# Shaping a minibinder for a bacterial DUF2794 protein

The target, a bacterial DUF2794 domain-containing protein: MSSLIRLAEYRRQQRVVFFSRRELNQLLSLYSRRVMRGEWRDYAIDHRTGIAMFSVFRSSRERPLFSIAKRVPVTGPANEREAEYLLLNGRHRLRRTQALEDIIELLESGLRVVG

The starting minibinder, 91 residues long: MSELDEDEREEAREFIQGQVDWMEAHMDVLRKDYRRLKREGDKEKLKRLRKLVRRRAGYFREVLKALKKFDEKGYKPLLEEFRRFLKEVLE

The predicted pose of the binder on its target:
């Protein structure tokens, strides 16, 4: 059964945050480069009320290596609903920024050092 | 599937559009990578790219199924793009 249909039914009750086309291009370009090098295997995208999550896995049997979250305040004035981006490892917040590019740059430089 | 009211229909459309945006972005990235790797002659990375494309093709088909139910006019162009994409990268 298609998971897209179940998600659409769930979504209709809540305001859900999505990554934009531009943000998806940035995330997926980074992911593709790492997969081509054999460093990452898979990812999941999850959209929820007030938050979207992009999680990367080294193995399908393990917890994510990290997640990138996009948070948009659900309430408040429109000029206070700007997106913020978080880099997460489990429950630890590794970075918080209003520019997704900052997280992409951190992952590219940091992953080369580790790898 | 029960009939949706106007607010519910608009929310479903936004969700499906998000999935379409994801699919188009992913195909764009994979196509650019394929063309670059083909020019470079990197056979090992091309094998990895094709494996990734095969894994993602199932998810792309699910997006097409959902889009067909909500927007038949948008469905056909996306289906044609998907078929061209698979032919270029996998064949």
């Amino acid at each position: 059964m298609s998971s897209l249909i179940r998600l659409a039914e769930y979504r209709r009750q809540q305001r859900v945050v999505f990554f934009s086309r531009r943000e998806l291009n940035q995330l997926l370009s980074l992911y593709s480069r790492r997969v081509m090098r054999g460093e990452w295997r898979d990812y999941a995208i999850d959209h929820r009320t007030g938050i979207a999550m992009f999680s990367v896995f080294r193995s399908s049997r393990e917890r994510p290596l990290f997640s990138i979250a996009k948070r948009v305040p659900v309430t408040g004035p429109a000029n206070e609903r700007e997106a913020e981006y978080l880099l997460l490892n489990g429950r630890h917040r590794l970075r918080r920024t209003q520019a997704l590019e900052d997280i992409i740059e951190l992952l590219e430089s940091g992953l080369r050092v580790v790898g | 599937m029960s009939e949706l009211d106007e607010d519910e229909r608009e929310e479903a459309r936004e969700f499906i559009q998000g999935q379409v945006d994801w699919m188009e972005a992913h195909m764009d990235v994979l196509r650019k990578d394929y063309r670059r790797l083909k020019r470079e002659g990197d056979k090992e990375k091309l094998k990895r790219l094709r494996k990734l494309v095969r894994r993602r093709a199932g998810y792309f088909r699910e997006v097409l199924k959902a889009l067909k139910k909500f927007d038949e006019k948008g469905y056909k162009p996306l289906l044609e793009e998907f078929r061209r994409f698979l032919k270029e990268v996998l064949e």

The site centres on a target helix that presents Arg21, Leu24, Leu28, Tyr31, Ser32, Val35 and Met36. Beside it lie the target's loop residue Phe18 and strand residues from Arg41 to His47. All structures and effects on binding described here are computational predictions, not measurements.

Mutations always refer to the binder. Each design is made from, and compared with, the best one so far, called the working design.

## Binder helix 1 along the target helix

Q: Is binding to the target diminished in the Trp22Thr design?

A: No; predicted binding is enhanced. The starting design cannot be placed reliably on the target, so Trp22 has no contacts to compare. With threonine at this helix 1 position, the side chain rests against target Leu24. The bulky tryptophan may have kept the helices from settling together. Trp22Thr enters the working design.

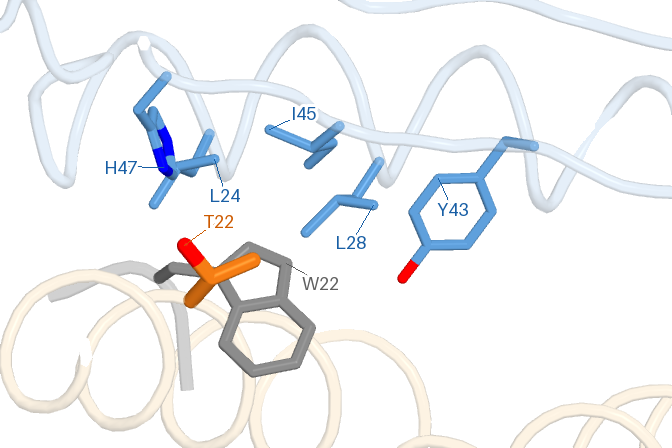
Trp22Thr, with the old side chain in gray, the new one in orange, and target Leu24, Leu28, Tyr43, Ile45 and His47 in blue. The close-ups each come from a single predicted structure, whose polar contacts are dashed; the text goes by what most predictions agree on, which may be fewer bonds.

Q: Do Asp7Glu and Ala25Val together strengthen or weaken the complex?

A: They strengthen the modelled complex. Asp7 has no lasting partner, whereas the longer Glu7 forms a salt bridge with target Arg11. Ala25 touches target Arg21 and Leu24, and the branched Val25 extends that packing to Asn25 and Leu28. The binder also shifts, and its Asp21 and Glu24 gain salt bridges with target Arg21. Fuller packing and charge pairing could both help, but neither mutation can be credited alone. Both are kept.

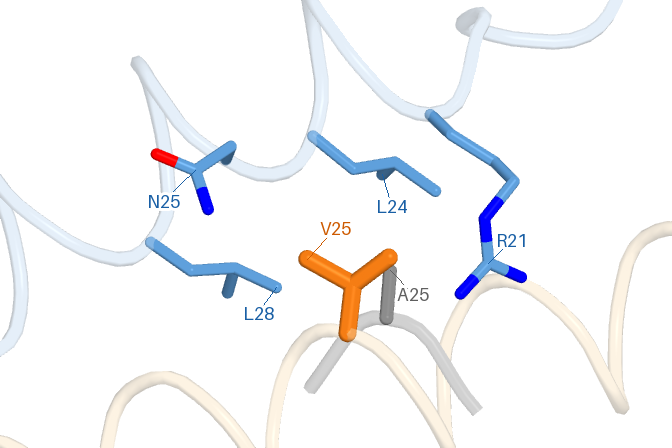
Ala25Val with target Arg21, Leu24, Asn25 and Leu28.

Q: Could you please tell me whether the design with Leu30Arg and Asp33Ile loses or gains affinity?

A: It loses predicted affinity. Leu30 only grazes target Ser32, while Arg30 forms a salt bridge with target Asp42. Ile33 trades the hydrogen bond from Asp33 to target Ser32 for packing against target Tyr31 and Val35.

The binder moves, bringing its Gln19 onto target Phe18 and its Arg36 onto target Met36. However, Val25 leaves target Arg21 and Asn25, and binder His26 leaves target Leu28. The new contacts apparently fail to make up for those lost. Neither mutation is kept.

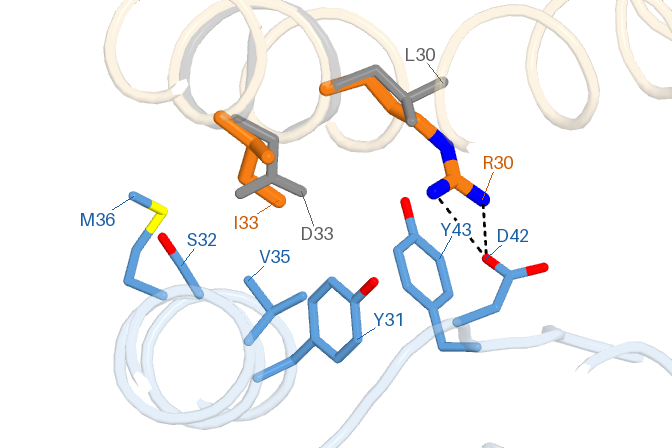
Leu30Arg and Asp33Ile, with the old binder laid onto the new pose, near target Tyr31, Ser32, Val35 and Asp42.

## Near target Val35 and Phe18

Q: How does the Leu52Ala design bind compared with the working design?

A: It is predicted to bind far more tightly. Leu52, on helix 2, presses against target Tyr31 and Val35, whereas Ala52 just brushes Val35. Reduced contact does not itself explain so large a gain. Possibly leucine crowds this spot, and a methyl group lets the surrounding interface fit better. Leu52Ala is carried forward.

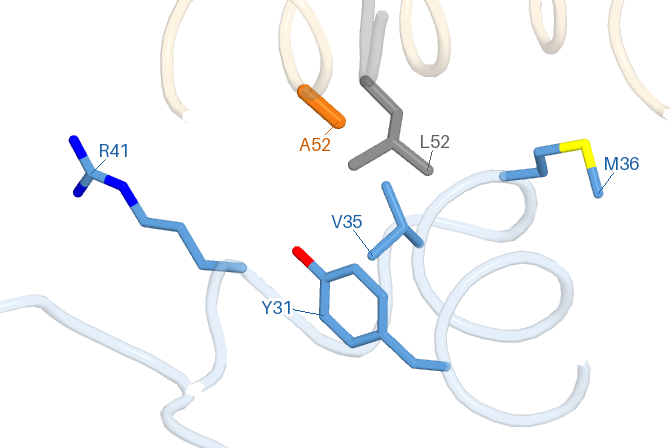
Leu52Ala with target Tyr31, Val35, Met36 and Arg41.

Q: Gly18Ala with Leu46Met would impair recognition of the target. True?

A: Not true; recognition is expected to improve. On helix 1, Gly18 hardly meets target Phe18, but Ala18 packs against its ring, and binder Phe15 gains contact with target His47. Position 46, on helix 2, has no consistent target contact with either side chain. Alanine adds nonpolar surface and favors a helix more than glycine does, which offers a plausible explanation, although the mutations are not tested apart. Both join the working design.

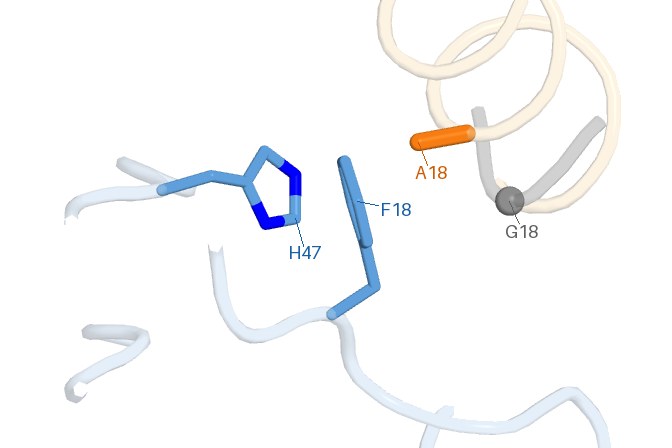
Gly18Ala with target Phe18 and His47.

## The early turns of binder helix 1

Q: Is binding diminished in the Glu3Gly design?

A: No, predicted binding is essentially undiminished. Glu3 hydrogen-bonds to target Ser3, and glycine gives up that contact. A bond so near the ends of both chains is probably exposed and mobile, and so worth little. The working design retains Glu3.

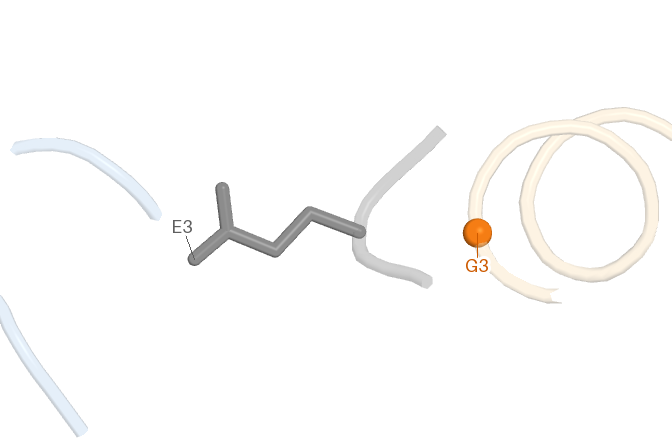
Glu3Gly, with the old binder laid onto the new pose and no target residue close enough to draw.

Q: Do Glu3Ser and Phe15Tyr strengthen or weaken the complex?

A: They do neither appreciably in the prediction. The binder's new serine lacks the bond to target Ser3. Phe15 lies against target His47, whereas Tyr15 only skims target Phe18. Binder Ala18 picks up contact with His47, which may offset the loss. Neither mutation is adopted.

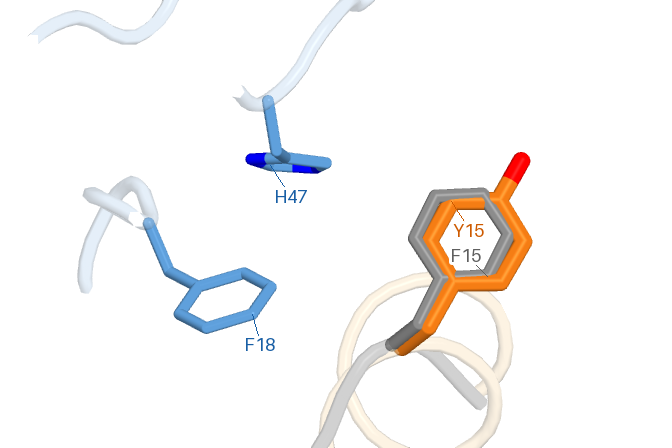
Phe15Tyr with target Phe18 and His47.

Q: Would you tell me whether the design with Glu3Thr and Ala18Tyr loses or gains affinity?

A: It loses computed affinity. Thr3 drops the bond to target Ser3. Tyr18 keeps alanine's contact with target Phe18, reaches target Leu24 and His47, and hydrogen-bonds to the backbone of target Phe19. Binder Thr22 regains a contact with target Leu24 that has lapsed in the working design, but binder Asp21 stops packing against target Arg21.

Since other changes at position 3 are tolerated, the large ring is the likelier cause, perhaps because it disturbs the neighboring fit. Both mutations are set aside.

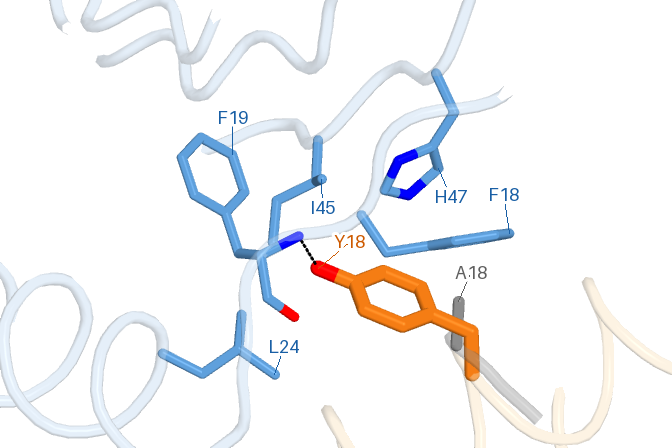
Ala18Tyr with target Phe18, Phe19, Leu24, Ile45 and His47.

## Around the target strand and its neighbors

Q: How does the Arg55Gln design bind compared with the working design?

A: It is predicted to bind about equally well. Arg55, on helix 2, lies along target Arg41 and hydrogen-bonds to its backbone, but this brings positive charges close together. Neutral Gln55 makes only glancing contact with Arg41. The lost bond and the relieved repulsion may cancel. Arg55 stays.

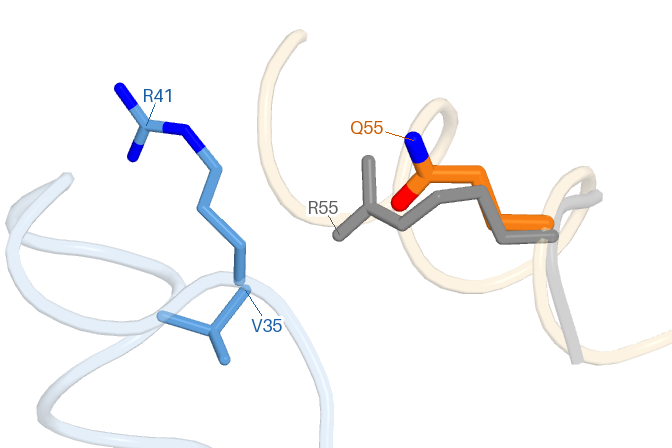
Arg55Gln with target Val35 and Arg41.

Q: Glu11Asp would impair recognition of the target. True?

A: Not true; modelled recognition stays steady. The mutation shortens a helix 1 side chain while preserving its negative charge. Neither version holds a contact with the target, so there seems little to gain or lose. Glu11 stays.

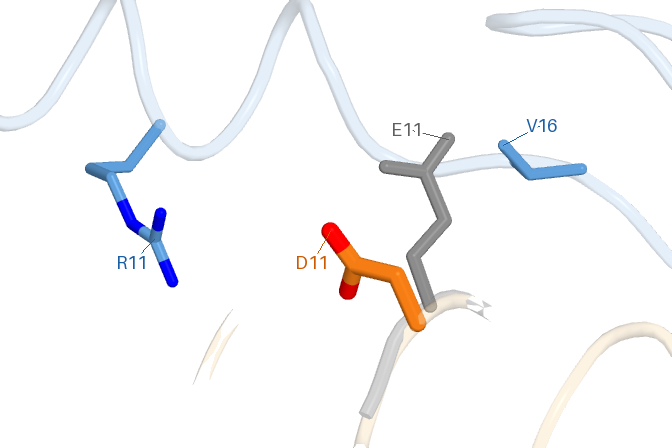
Glu11Asp with target Arg11 and Val16.

Q: Is binding diminished in the design with Glu11Lys and Phe15Arg?

A: No, computed binding is about the same. Position 11 still has no regular partner after its charge is reversed. Arg15 replaces phenylalanine's packing against target His47 with a hydrogen bond to that residue's backbone, which looks like an even exchange. Neither mutation is carried forward.

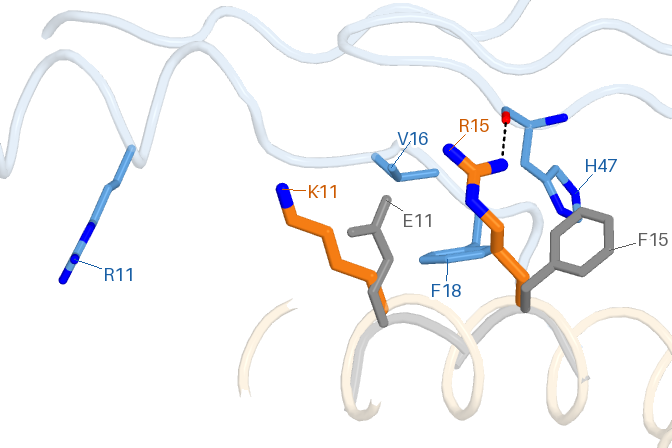
Glu11Lys and Phe15Arg with target Arg11, Val16, Phe18 and His47.

Q: Does Arg48Lys strengthen or weaken the complex?

A: It is predicted to do neither. Arg48, on helix 2, lies across target Met36, Arg37 and Gly38 and hydrogen-bonds to the Met36 backbone. Lys48 keeps only the packing with Met36 and Gly38, while binder Lys51 comes near the like charge of target Arg41. A long, positive side chain appears sufficient here even without the bond. The working design retains Arg48.

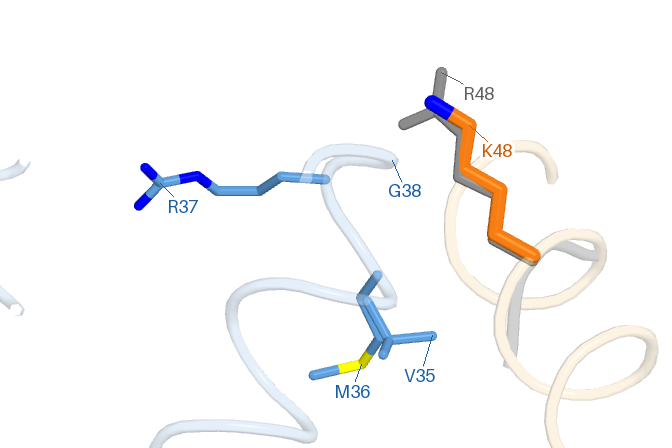
Arg48Lys with target Val35, Met36, Arg37 and Gly38.

Q: Could you tell me whether the Ala18Trp design loses or gains affinity?

A: It loses predicted affinity. Ala18 sits against target Phe18, and Trp18 additionally reaches target Ile45 and His47. As with tyrosine, a larger ring touches more of the target yet fares worse, and here the mutation stands alone. The likely reading is that this space suits a methyl group and accepts a ring only at a cost. Ala18 stays.

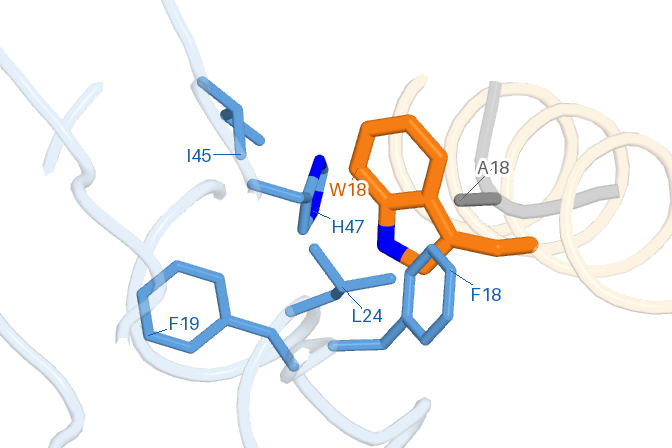
Ala18Trp with target Phe18, Phe19, Leu24, Ile45 and His47.

Q: How does a design with Glu11Lys alone bind compared with the working design?

A: It is expected to bind much as the working design does. Neither glutamate nor lysine engages the target consistently. Together with the aspartate result, this suggests that neither charge nor length matters much at position 11. The mutation is not kept.

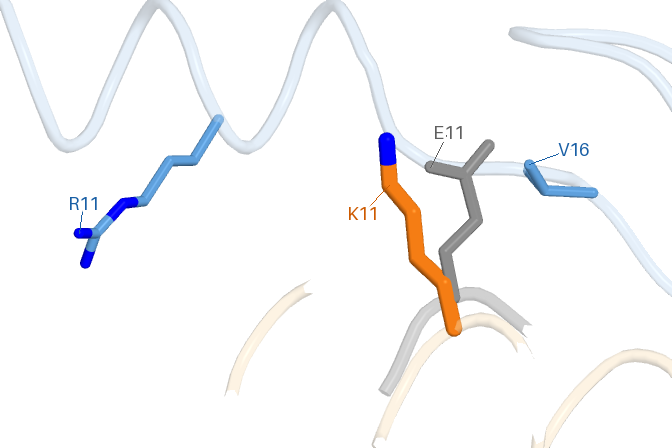
Glu11Lys with target Arg11 and Val16.

Q: Glu3Asp with Arg56Lys would impair recognition of the target. True?

A: Not true; predicted recognition holds steady. The shorter Asp3 loses the bond to target Ser3. On helix 2, Lys56 reproduces what Arg56 does: a salt bridge with target Asp42, a hydrogen bond to the backbone of target Tyr43, and packing against that tyrosine. Either positive side chain seems to serve. The working design is unchanged.

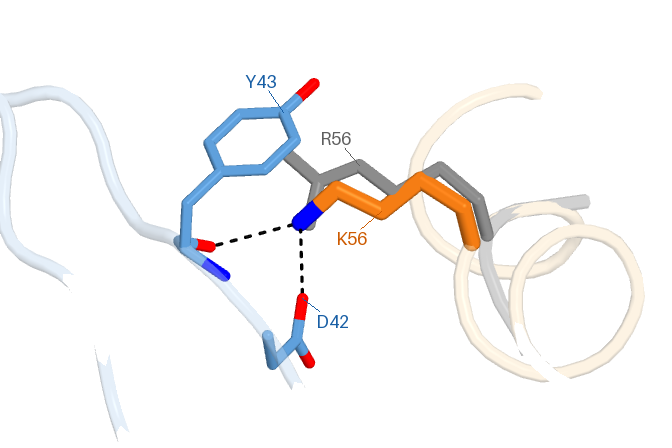
Arg56Lys with target Asp42 and Tyr43.

## Facing target Arg11 and Arg21

Q: Is binding diminished in the design with Glu3Leu and Glu7Lys?

A: No, it is essentially undiminished in the prediction. Leu3 loses the bond to target Ser3. In the working design, Glu7 now rests against target Leu7 and Arg11 without its earlier salt bridge, and Lys7 gives up those contacts. This end of helix 1 therefore seems to contribute little. Neither mutation is adopted.

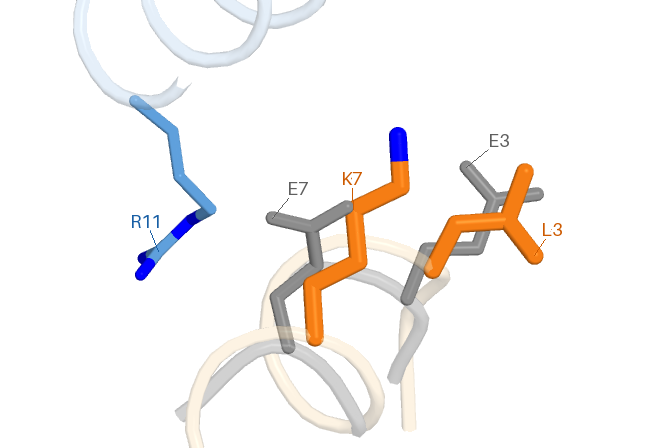
Glu3Leu and Glu7Lys, with the old binder laid onto the new pose, near target Arg11.

Q: Do Asp21Tyr and Glu24Asp strengthen or weaken the complex?

A: They greatly weaken the modelled complex. On helix 1, Asp21 both packs against target Arg21 and forms a salt bridge with it, whereas the uncharged Tyr21 only grazes target Arg21 and Leu24. Binder Asp24 preserves the bridge that Glu24 makes to the same arginine. Farther away, binder Leu49 loses contact with target Met36.

Replacing a compact acid with a bulky ring at position 21 is the likelier cause, though shortening position 24 may contribute. Both mutations are discarded.

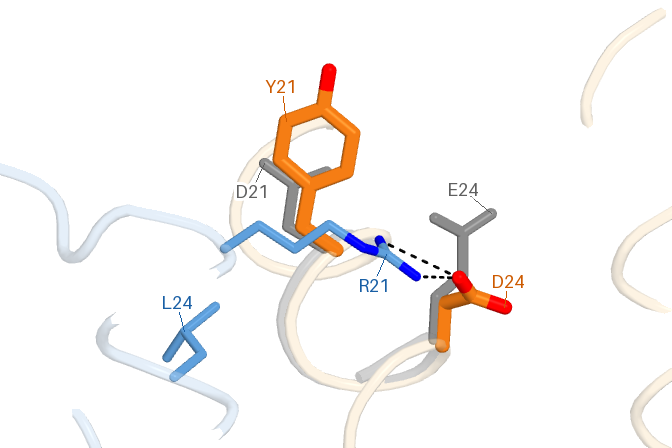
Asp21Tyr and Glu24Asp with target Arg21 and Leu24.

## The whole interface

The best design overall carries Asp7Glu, Gly18Ala, Trp22Thr, Ala25Val, Leu46Met and Leu52Ala. It is predicted to bind far better than the start, and its interface is modelled with confidence.

Its sequence: MSELDEEEREEAREFIQAQVDTMEVHMDVLRKDYRRLKREGDKEKMKRLRKAVRRRAGYFREVLKALKKFDEKGYKPLLEEFRRFLKEVLE

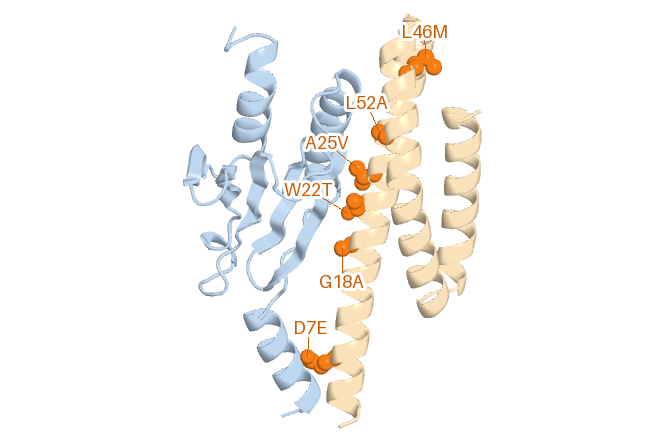
The whole final complex, with the target in pale blue, the binder in pale orange, and side chains that differ from the start as orange spheres.

On binder helix 1, the predictions favor acidic side chains at positions 21 and 24, paired with target Arg21, and a compact hydrophobic valine at 25, reaching target Leu24 and Leu28. Binder His26, never varied, meets target Leu28, Tyr31 and Tyr43, while binder Asp33 hydrogen-bonds to target Ser32.

Binder Leu37, Lys45, Arg48 and Leu49 gather around target Met36. Position 56 pairs with target Asp42 as either arginine or lysine. Binder positions 3, 7, 11, 15, 48 and 55 tolerate the substitutions tried.

The predictions also favor small side chains where the surfaces appear to approach closely: alanine at binder positions 18 and 52, and threonine at 22. They argue against large rings at 18 or 22, leucine at 52, and the pairs Leu30Arg with Asp33Ile and Asp21Tyr with Glu24Asp. For this target, they favor preserving a close fit and the charge pairing at its Arg21 over adding bulk to reach more residues.